Nanobody variants against the methyltransferase RlmB

The starting design is a 116-residue nanobody with this sequence: QLQLVESGGGLVQAGGSMRLSCAASGTLTIKMFGWHRQAPGKQRELVAKIKDKTKYYDDSVKGRFTISRDNTKNTVYLQMNSLKVEDTAVYYCAADVSGGRDWDYWGQGTQVTVSS

Its target is bacterial 23S rRNA (guanosine(2251)-2'-O)-methyltransferase RlmB: MDVIYGVRPVVEALRGRRKVHEILDATGNREVERLAKERGVALRRVPRSRVARLVGGGAHQGVAARVGPYPYAALEEVLAERDAMVVVLDGVTDPRNLGAILRVADGAGASGVVIPKDRAAGVTPAAVKASAGASEHVPVARVTNLRRAVDRMKEAGLWVYAAEPGGETYAEVDLSGPVAVVLGSEGRGVRRLVREGCDGALSIPMLGAVSSLNVSVAAAVLLYESRRQRGWQTT

Structure prediction before any mutation:
């Protein structure tokens, strides 16, 4: 049984796909109370010290929830949308970067995020908090072999691009159809075997003295350019 | 409207070469061209596709076939080298204008026959 914390993560878990077993609330938050009632989820009013004990030092804002395991999506679920926008993470190990990328993916309307099982951040409570709960809505697929996943994406009709220095300037590439963008670790970039499976490469021009962006910032640039090319939905 | 007309097919001996062309007529901007083939009794299969300068090839033709396009002529080409009897099929040109996964327009096909 996992614990998530913070007002936004708990709200989004109640709106999302994950099983929520119970909520501990020290604040009387009306939105949390309303959603708990609507979902039939047990809510306990507790002292703030009880929430702090359960969470163990995270920025809980007086709210936590006991939840089921994170419901990772099948790769095929991520790829099913006709004009899929997919981000693939190769060697992203910091849960704060994963959380920020999930927040970007939610905002840009991405179809999902693909991560490897090993040597990568999973969707932990820290990643959930960093995502502001966006992780509860964005499909995340875990795969054992990233190169095989890239091959599966190409078979499904996606064009797969690695983000790397020397690639085509991102704004000059058609990213409006089914695409996947592969982001690598700081220092090593996208591993050679994974890169060899990609159809091409993209770059973000760097005009200053610093030669790279944080991976979550690079994700924002690339995913929002793809969204710009596809157009914006109205509500 | 867009019309696609294939040319260049015919009979060739195994080990030989052949170049297919597909000319698109119409006013629509073409995002992607593809070549498909259908052997007797088999389903139509993707052989190669090209979007801008990015190319994809089926494993069965990698290293032997080359797709290219000339945007000034609205034409896509398939250079087929080291042809095998298994390459015998009707070859279809396809075009995507919408940017999705489905092909919006198809040619009528050109026969390629590879004899031993």
């Amino acid at each position: 049984m996992d614990v998530i914390y913070g007002v936004r993560p708990v709200v989004e878990a109640l709106r999302g796909r994950r099983k929520v077993h119970e909520i501990l609330d020290a604040t009387g938050n009306r939105e949390v109370e309303r959603l708990a009632k609507e979902r039939g989820v047990a809510l306990r009013r507790v002292p703030r010290s009880r929430v702090a004990r359960l969470v163990g030092g995270g920025a809980h804002q007086g709210v936590a929830a006991r939840v089921g395991p994170y419901p990772y999506a099948a790769l095929e679920e991520v790829l099913a949308e006709r004009d899929a926008m997919v981000v693939v993470l190769d060697g992203v190990t910091d849960p704060r970067n994963l959380g920020a990328i999930l927040r970007v993916a939610d905002g840009a309307g991405a179809s999902g995020v693909v991560i490897p099982k090993d040597r990568a951040a999973g969707v932990t409570p820290a990643a959930v908090k960093a995502s502001a709960g966006a992780s509860e809505h964005v499909p995340v697929a875990r795969v054992t072999n990233l190169r095989r996943a890239v091959d599966r994406m190409k078979e499904a009709g996606l064009w797969v691009y690695a983000a790397e220095p020397g690639g085509e300037t991102y704004a000059e590439v058609d990213l409006s159809g089914p695409v996947a963008v592969v982001l690598g670790s700081e220092g090593r970039g996208v591993r050679r075997l994974v890169r060899e499976g990609c159809d091409g490469a993209l770059s973000i021009p760097m005009l200053g003295a610093v030669s790279s962006l944080n991976v979550s910032v690079a994700a924002a640039v690339l995913l929002y350019e793809s969204r710009r090319q596809r157009g914006w939905q109205t509500t | 409207q867009l019309q696609l007309v294939e040319s260049g097919g015919g009979l060739v001996q195994a080990g030989g070469s052949m170049r297919l062309s597909c000319a698109a007529s119409g006013t629509l901007t073409i995002k992607m061209f593809g070549w498909h083939r259908q052997a007797p009794g088999k389903q139509r299969e993707l052989v190669a596709k090209i979007k801008d300068k990015t190319k994809y090839y089926d494993d069965s033709v990698k290293g032997r076939f080359t797709i290219s396009r000339d945007n000034t002529k609205n034409t896509v080409y398939l250079q087929m080298n080291s042809l095998k009897v298994e390459d015998t099929a009707v070859y279809y040109c396809a075009a995507d204008v919408s940017g999705g996964r489905d092909w919006d327009y198809w040619g009528q096909g050109t026969q390629v026959t590879v004899s031993s």

All structures and binding outcomes here come from computation, with none measured. Residues are numbered sequentially along each chain, without an antibody scheme.

At the start, binder Met32 in CDR1 and Lys49, Lys51, Thr54 and Tyr56 in CDR2 gather around Trp159, on a target strand. Binder Lys31 forms a salt bridge with target Asp174 and a hydrogen bond to Ser176. In CDR3, Arg101 hydrogen-bonds to the target backbone at Leu79, Glu81, Arg82 and Ala156, while Asp102 pairs with target Arg82. Each trial modifies the current lead, the best design so far, and is compared with it.

1. Q: What is your verdict on p.Met32Ala in CDR1: a help, a hindrance, or neither for binding? A: A predicted help, and this variant becomes the current lead. Methionine rests against target Trp159, whereas alanine only grazes it. Binder Tyr56 also leaves that ring, but Lys49 gains a salt bridge with target Asp199, and Thr54 a hydrogen bond to target Glu168. The smaller side chain may let CDR2 settle closer to these acidic partners.

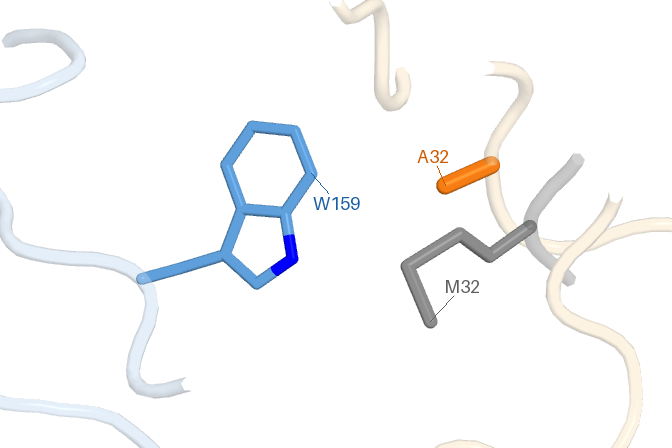
The p.Met32Ala site, with the old side chain gray, the new one orange and target Trp159 blue. Throughout, dashed lines are the polar contacts of just the one model drawn; the text goes by what most predictions agree on, which may be fewer bonds.

2. Q: What happens to binding with p.Thr54Asn in CDR2? A: It is predicted to fall sharply, so Thr54 stays. Threonine lies against target Trp159, Tyr161 and Asp199 and hydrogen-bonds to Glu168. The variant cannot be placed reliably on the target. Asparagine is also polar, but lacks the methyl-bearing branch that probably suits this aromatic patch.

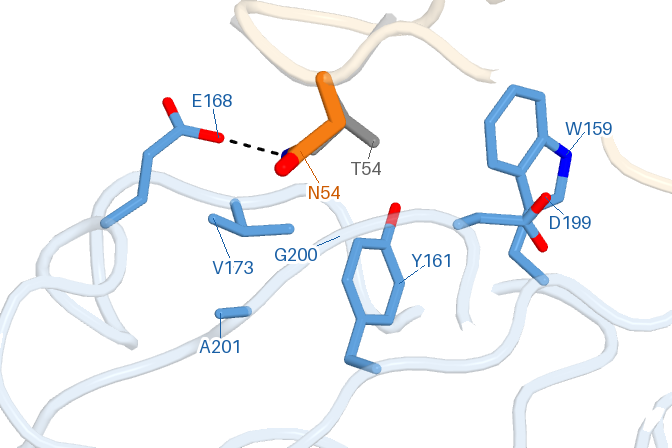
The p.Thr54Asn site among target residues including Trp159, Tyr161, Glu168 and Asp199.

3. Q: Could you tell me whether p.Lys51Ser in CDR2 improves affinity? A: No, predicted affinity drops greatly, and the current lead stands. Lysine lays its hydrocarbon stem along target Trp159 and hydrogen-bonds to the backbone of Asp174. Serine is presumably too short to do both, and no dependable binding arrangement emerges.

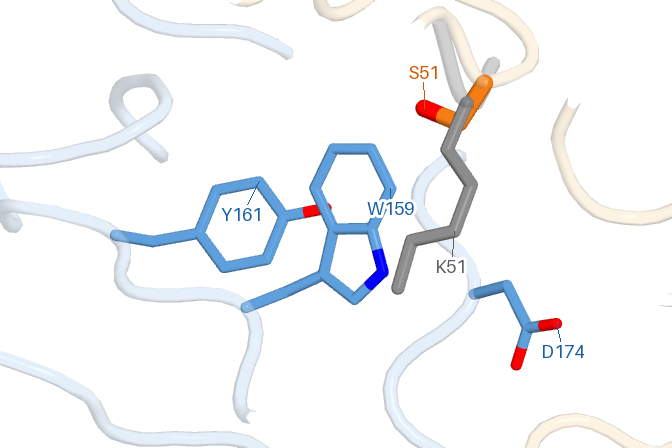
The p.Lys51Ser variant laid onto the earlier design's pose, with target Trp159, Tyr161 and Asp174.

4. Q: Would you expect p.Lys31Leu in CDR1 to help this binder engage the target? A: No, it is expected to hinder engagement severely, so Lys31 is kept. Lysine makes a salt bridge with target Asp174, which uncharged leucine cannot supply. That loss may be why the variant's placement becomes uncertain.

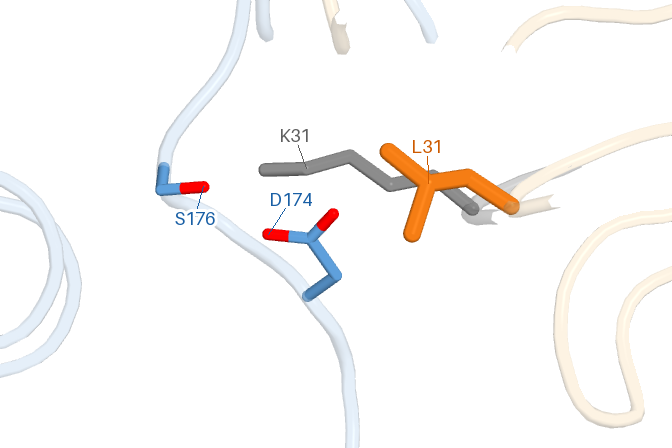
The p.Lys31Leu site beside target Asp174 and Ser176.

5. Q: Would p.Lys51Gln and p.Tyr56Phe in CDR2, together with p.Gly100Thr in CDR3, help or hurt the interaction? A: Hurt, and badly, in the prediction, so none is kept. In the current lead, Lys51 engages target Trp159 and Asp174, while Tyr56 and Gly100 only brush the surface. Losing the lysine is a plausible cause, given the serine result, but with simultaneous mutations and no trustworthy complex, the blame cannot be assigned.

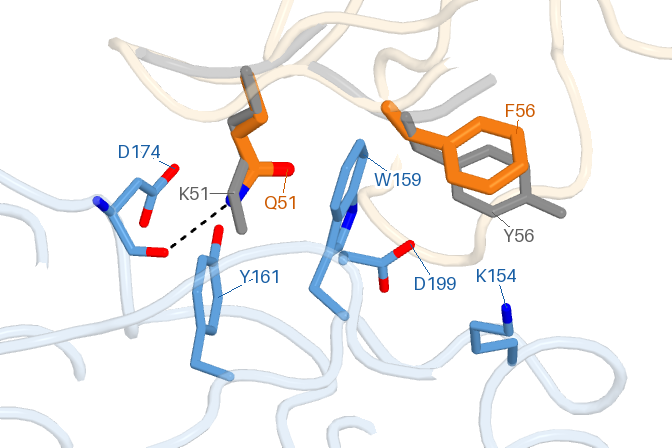
The p.Lys51Gln and p.Tyr56Phe sites with target Lys154, Trp159, Tyr161, Asp174 and Asp199.

6. Q: Is p.Gly100Trp in CDR3 a help, a hindrance, or neither? A: A large predicted hindrance, and glycine stays. Gly100 makes only glancing contact with target Arg82 and Pro178, yet with tryptophan the binder finds no convincing fit. The bulky ring may crowd the site, or the loop may need glycine's backbone freedom.

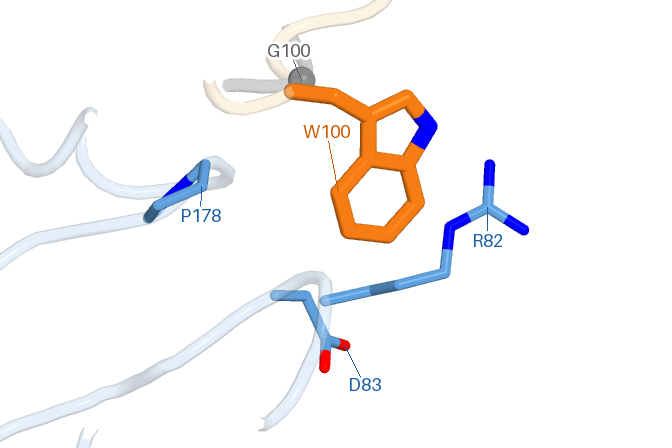
The p.Gly100Trp site near target Arg82, Asp83 and Pro178.

7. Q: What happens to binding in the CDR3 variant p.Arg101Val? A: Computed binding goes far down, leaving the current lead unchanged. Arginine leans on target Pro178 and donates hydrogen bonds to the backbone of Leu79, Glu81, Arg82 and Ala156. Valine's side chain can donate none, which probably explains why the complex cannot be modelled with confidence.

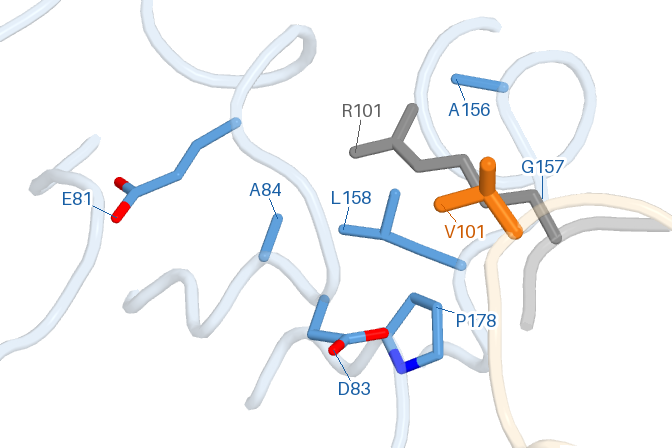
The p.Arg101Val site with target residues including Glu81, Ala156, Gly157 and Pro178.

8. Q: Can you say whether p.Gly100Ala in CDR3 improves affinity? A: No, modelled affinity drops, and glycine is retained. Alanine skims target Gly157 and Pro178. Binder Arg101 gains contact with target Gly157, Leu158 and Trp159 but loses its hydrogen bond to Leu79, and binder Thr54 loses its packing against target Trp159 and Tyr161. Even a methyl group here seems enough to shift the wider interface.

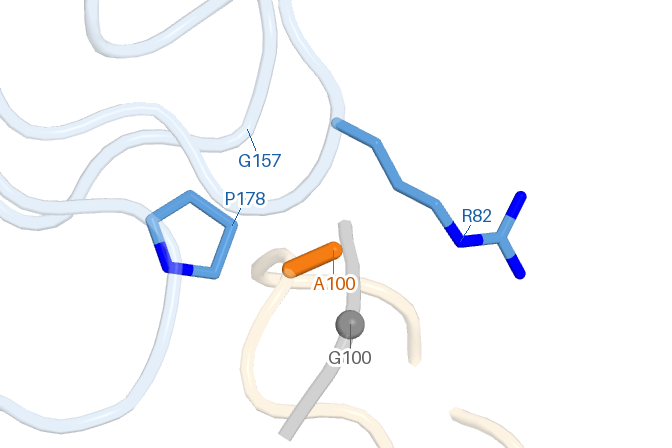
The p.Gly100Ala site with target Arg82, Gly157 and Pro178.

9. Q: Would you expect p.Lys53Ile in CDR2 to help engagement? A: No, it is predicted to hinder it, so Lys53 remains. Both side chains rest on target Glu168, but with isoleucine the hydrogen bond from this position's backbone to Glu168 disappears, as does one from binder Thr54. Isoleucine branches close to the backbone and may disturb the loop shape that aligns those bonds.

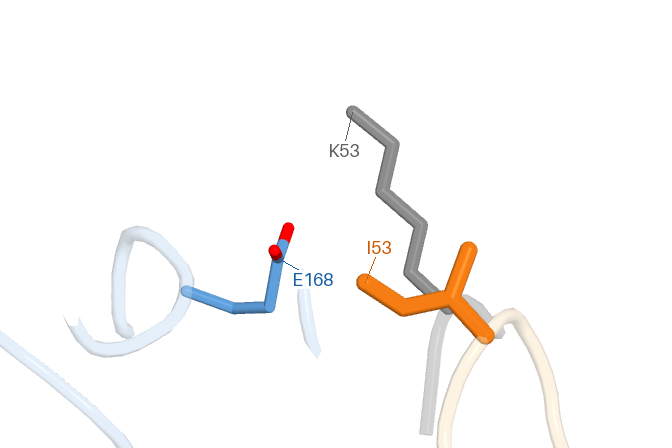
The p.Lys53Ile site next to target Glu168.

10. Q: Would p.Arg101Thr in CDR3 help or hurt the interaction? A: Help, by the prediction, and this variant becomes the current lead. Arginine's long-reaching contacts give way to a closer set: threonine hydrogen-bonds to the backbone of target Gly157 through both its own backbone and its side chain, and nestles against Gly157 and Trp159. Binder Lys31, Ala32 and Lys49 also gain packing with target Asp174, Trp159 and Asp199, respectively. Since similarly shaped valine fares so poorly, the hydroxyl probably makes the difference.

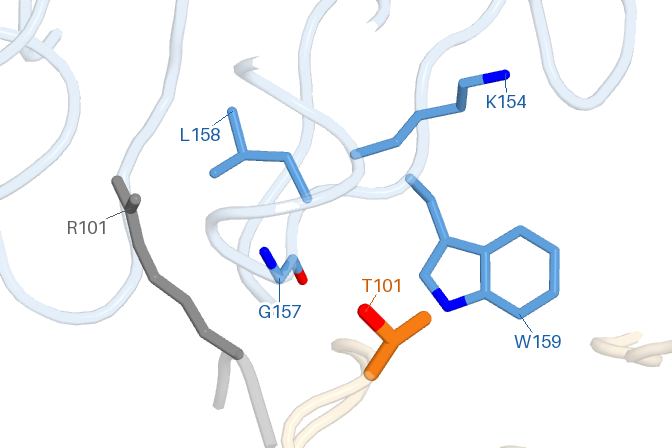
The p.Arg101Thr site, with the old binder laid onto the new pose, beside target Lys154, Gly157, Leu158 and Trp159.

11. Q: What is your verdict on p.Tyr56Gly in CDR2 combined with p.Thr101Arg and p.Asp102Glu in CDR3? A: A predicted help, and all three pass into the current lead. Tyr56, which by now hydrogen-bonds to target Lys154 and lies against Asp199, gives way to a glycine that scarcely reaches Asp199. Arg101 trades threonine's contacts for target Pro178 and the backbone of Leu79, Glu81 and Ala156. Binder Asp102 has only faint contacts, and Glu102 has no lasting one. The packing that Lys31, Ala32 and Lys49 gain in trial 10 is lost, but the framework joins in: Asp59 forms a salt bridge with target Arg147, and Lys62 hydrogen-bonds to the backbone of target Glu196. Removing the tyrosine ring might let the framework approach, though no single mutation can be credited.

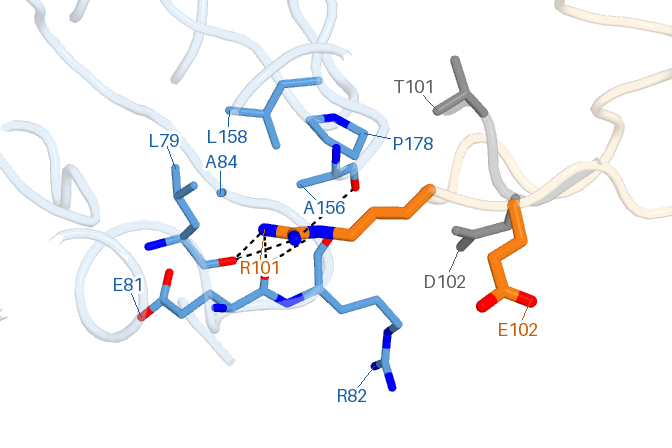
The p.Thr101Arg and p.Asp102Glu sites, with the old binder laid onto the new pose, near target residues including Leu79, Glu81, Ala156 and Pro178.

12. Q: What happens to binding with p.Arg101Asn in CDR3? A: It is predicted to fall steeply, so arginine stays. Asparagine keeps the contact with target Pro178 but loses the hydrogen bonds to Leu79, Glu81 and Ala156, and does not pick up threonine's bonds to Gly157. Polarity alone seems insufficient without the geometry to meet the target backbone.

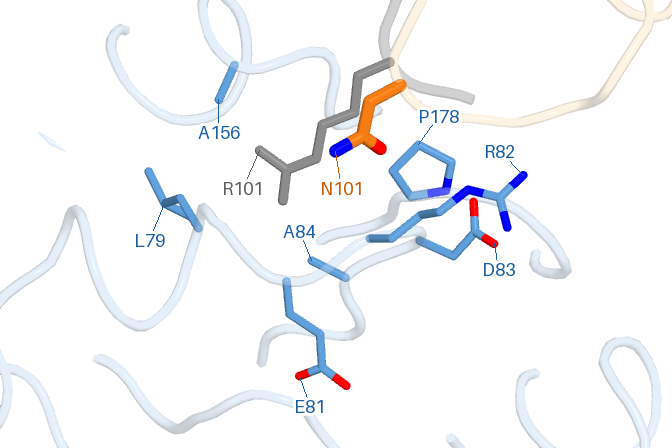
The p.Arg101Asn site amid target residues including Leu79, Glu81, Ala156 and Pro178.

13. Q: Could you tell me whether p.Thr54Asn in CDR2 improves the affinity of the current lead? A: No, computed affinity drops, and threonine is kept. Asparagine preserves the hydrogen bond to target Glu168 and the contact with Tyr161, but no longer sits against Trp159 or Asp199. The penalty is smaller than in trial 2, yet again suggests that threonine's shape matters alongside its polarity.

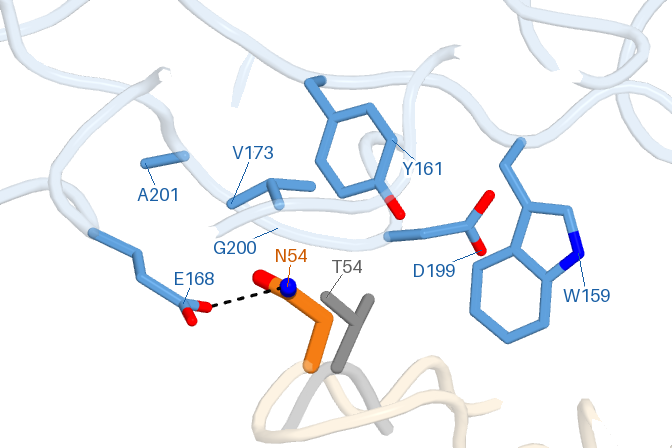
The p.Thr54Asn site with target residues including Trp159, Tyr161, Glu168 and Asp199.

14. Q: Would you expect p.Ala32Val in CDR1 to help the binder engage? A: No, modelled engagement weakens, so alanine remains. Valine presses against target Trp159 where alanine hardly meets it, and binder Arg101 gains contact with target Gly157. These added contacts do not explain the decline, though methionine also ranks below alanine, suggesting that bulk here is unwelcome.

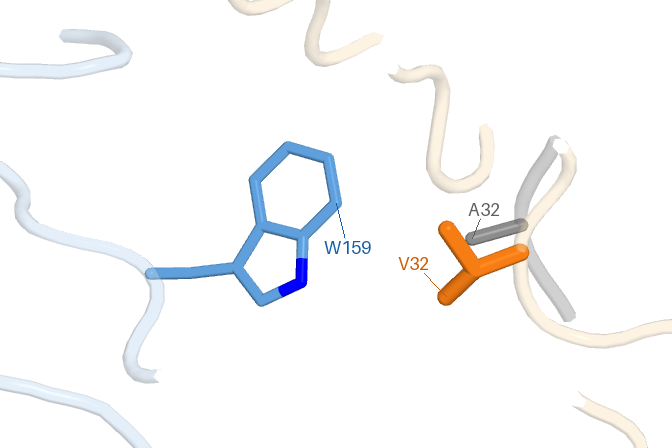
The p.Ala32Val site beside target Trp159.

15. Q: Would p.Ile50Thr in CDR2, with p.Gly99Arg and p.Arg101Lys in CDR3, help or hurt the interaction? A: Hurt, as computed, and none is carried forward. Binder position 50 has only slight contact with target Trp159 either way. Where Gly99 grazes target Gly177 and Pro178, arginine lies against Ser176 and Arg230 and hydrogen-bonds to the latter's backbone. Lys101 keeps target Leu79 and Pro178 as partners and adds Ala80, but lacks arginine's bonds to Glu81 and Ala156. Binder Lys51 gains packing with target Asp174, and the Gly100 backbone bonds to target Asp83. Losing arginine's forked hydrogen-bonding tip at position 101 may outweigh these gains, but the mutations are not tested separately.

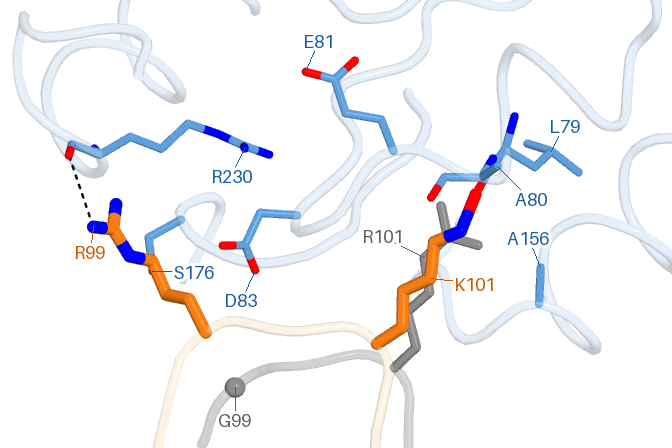
The p.Arg101Lys and p.Gly99Arg sites with target residues including Leu79, Ala80, Ser176 and Arg230.

The best variant in the series is that of trial 11, which differs from the start by p.Met32Ala, p.Tyr56Gly and p.Asp102Glu. It is predicted to bind far better than the start, with a confidently modelled interface. Its sequence is: QLQLVESGGGLVQAGGSMRLSCAASGTLTIKAFGWHRQAPGKQRELVAKIKDKTKGYDDSVKGRFTISRDNTKNTVYLQMNSLKVEDTAVYYCAADVSGGREWDYWGQGTQVTVSS

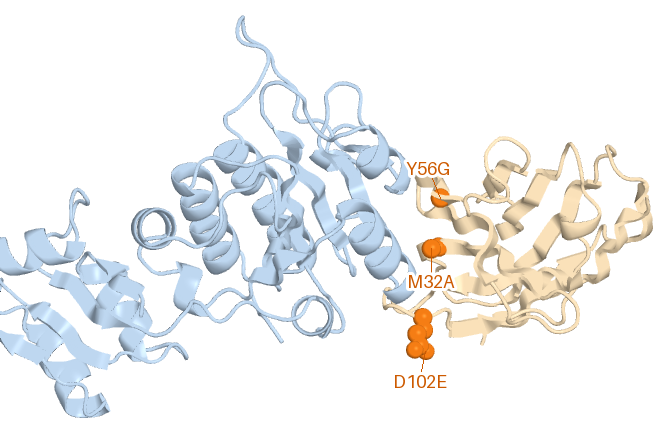
The whole final complex, with the target pale blue, the binder pale orange and side chains that differ from the start as orange spheres.

The predictions favor a binder that covers target Trp159 while satisfying the acidic residues around it. Binder Lys49 and Lys51 suit this task, with long stems against the ring and polar contacts to target Asp199 and the Asp174 backbone. Binder Thr54 combines compact packing with a hydrogen bond to target Glu168, against which binder Lys53 also rests. Lysine is preferred to leucine at binder position 31, although it is not among the main final contacts. Framework Asp59 and Lys62 extend the interface to target Arg147 and Glu196.

At binder position 101, the predictions favor a side chain that hydrogen-bonds to the target backbone, either arginine at long reach or threonine close in. They disfavor valine or asparagine there, anything tried that is larger than alanine at 32 or glycine at 100, serine at 51, isoleucine at 53 and asparagine at 54.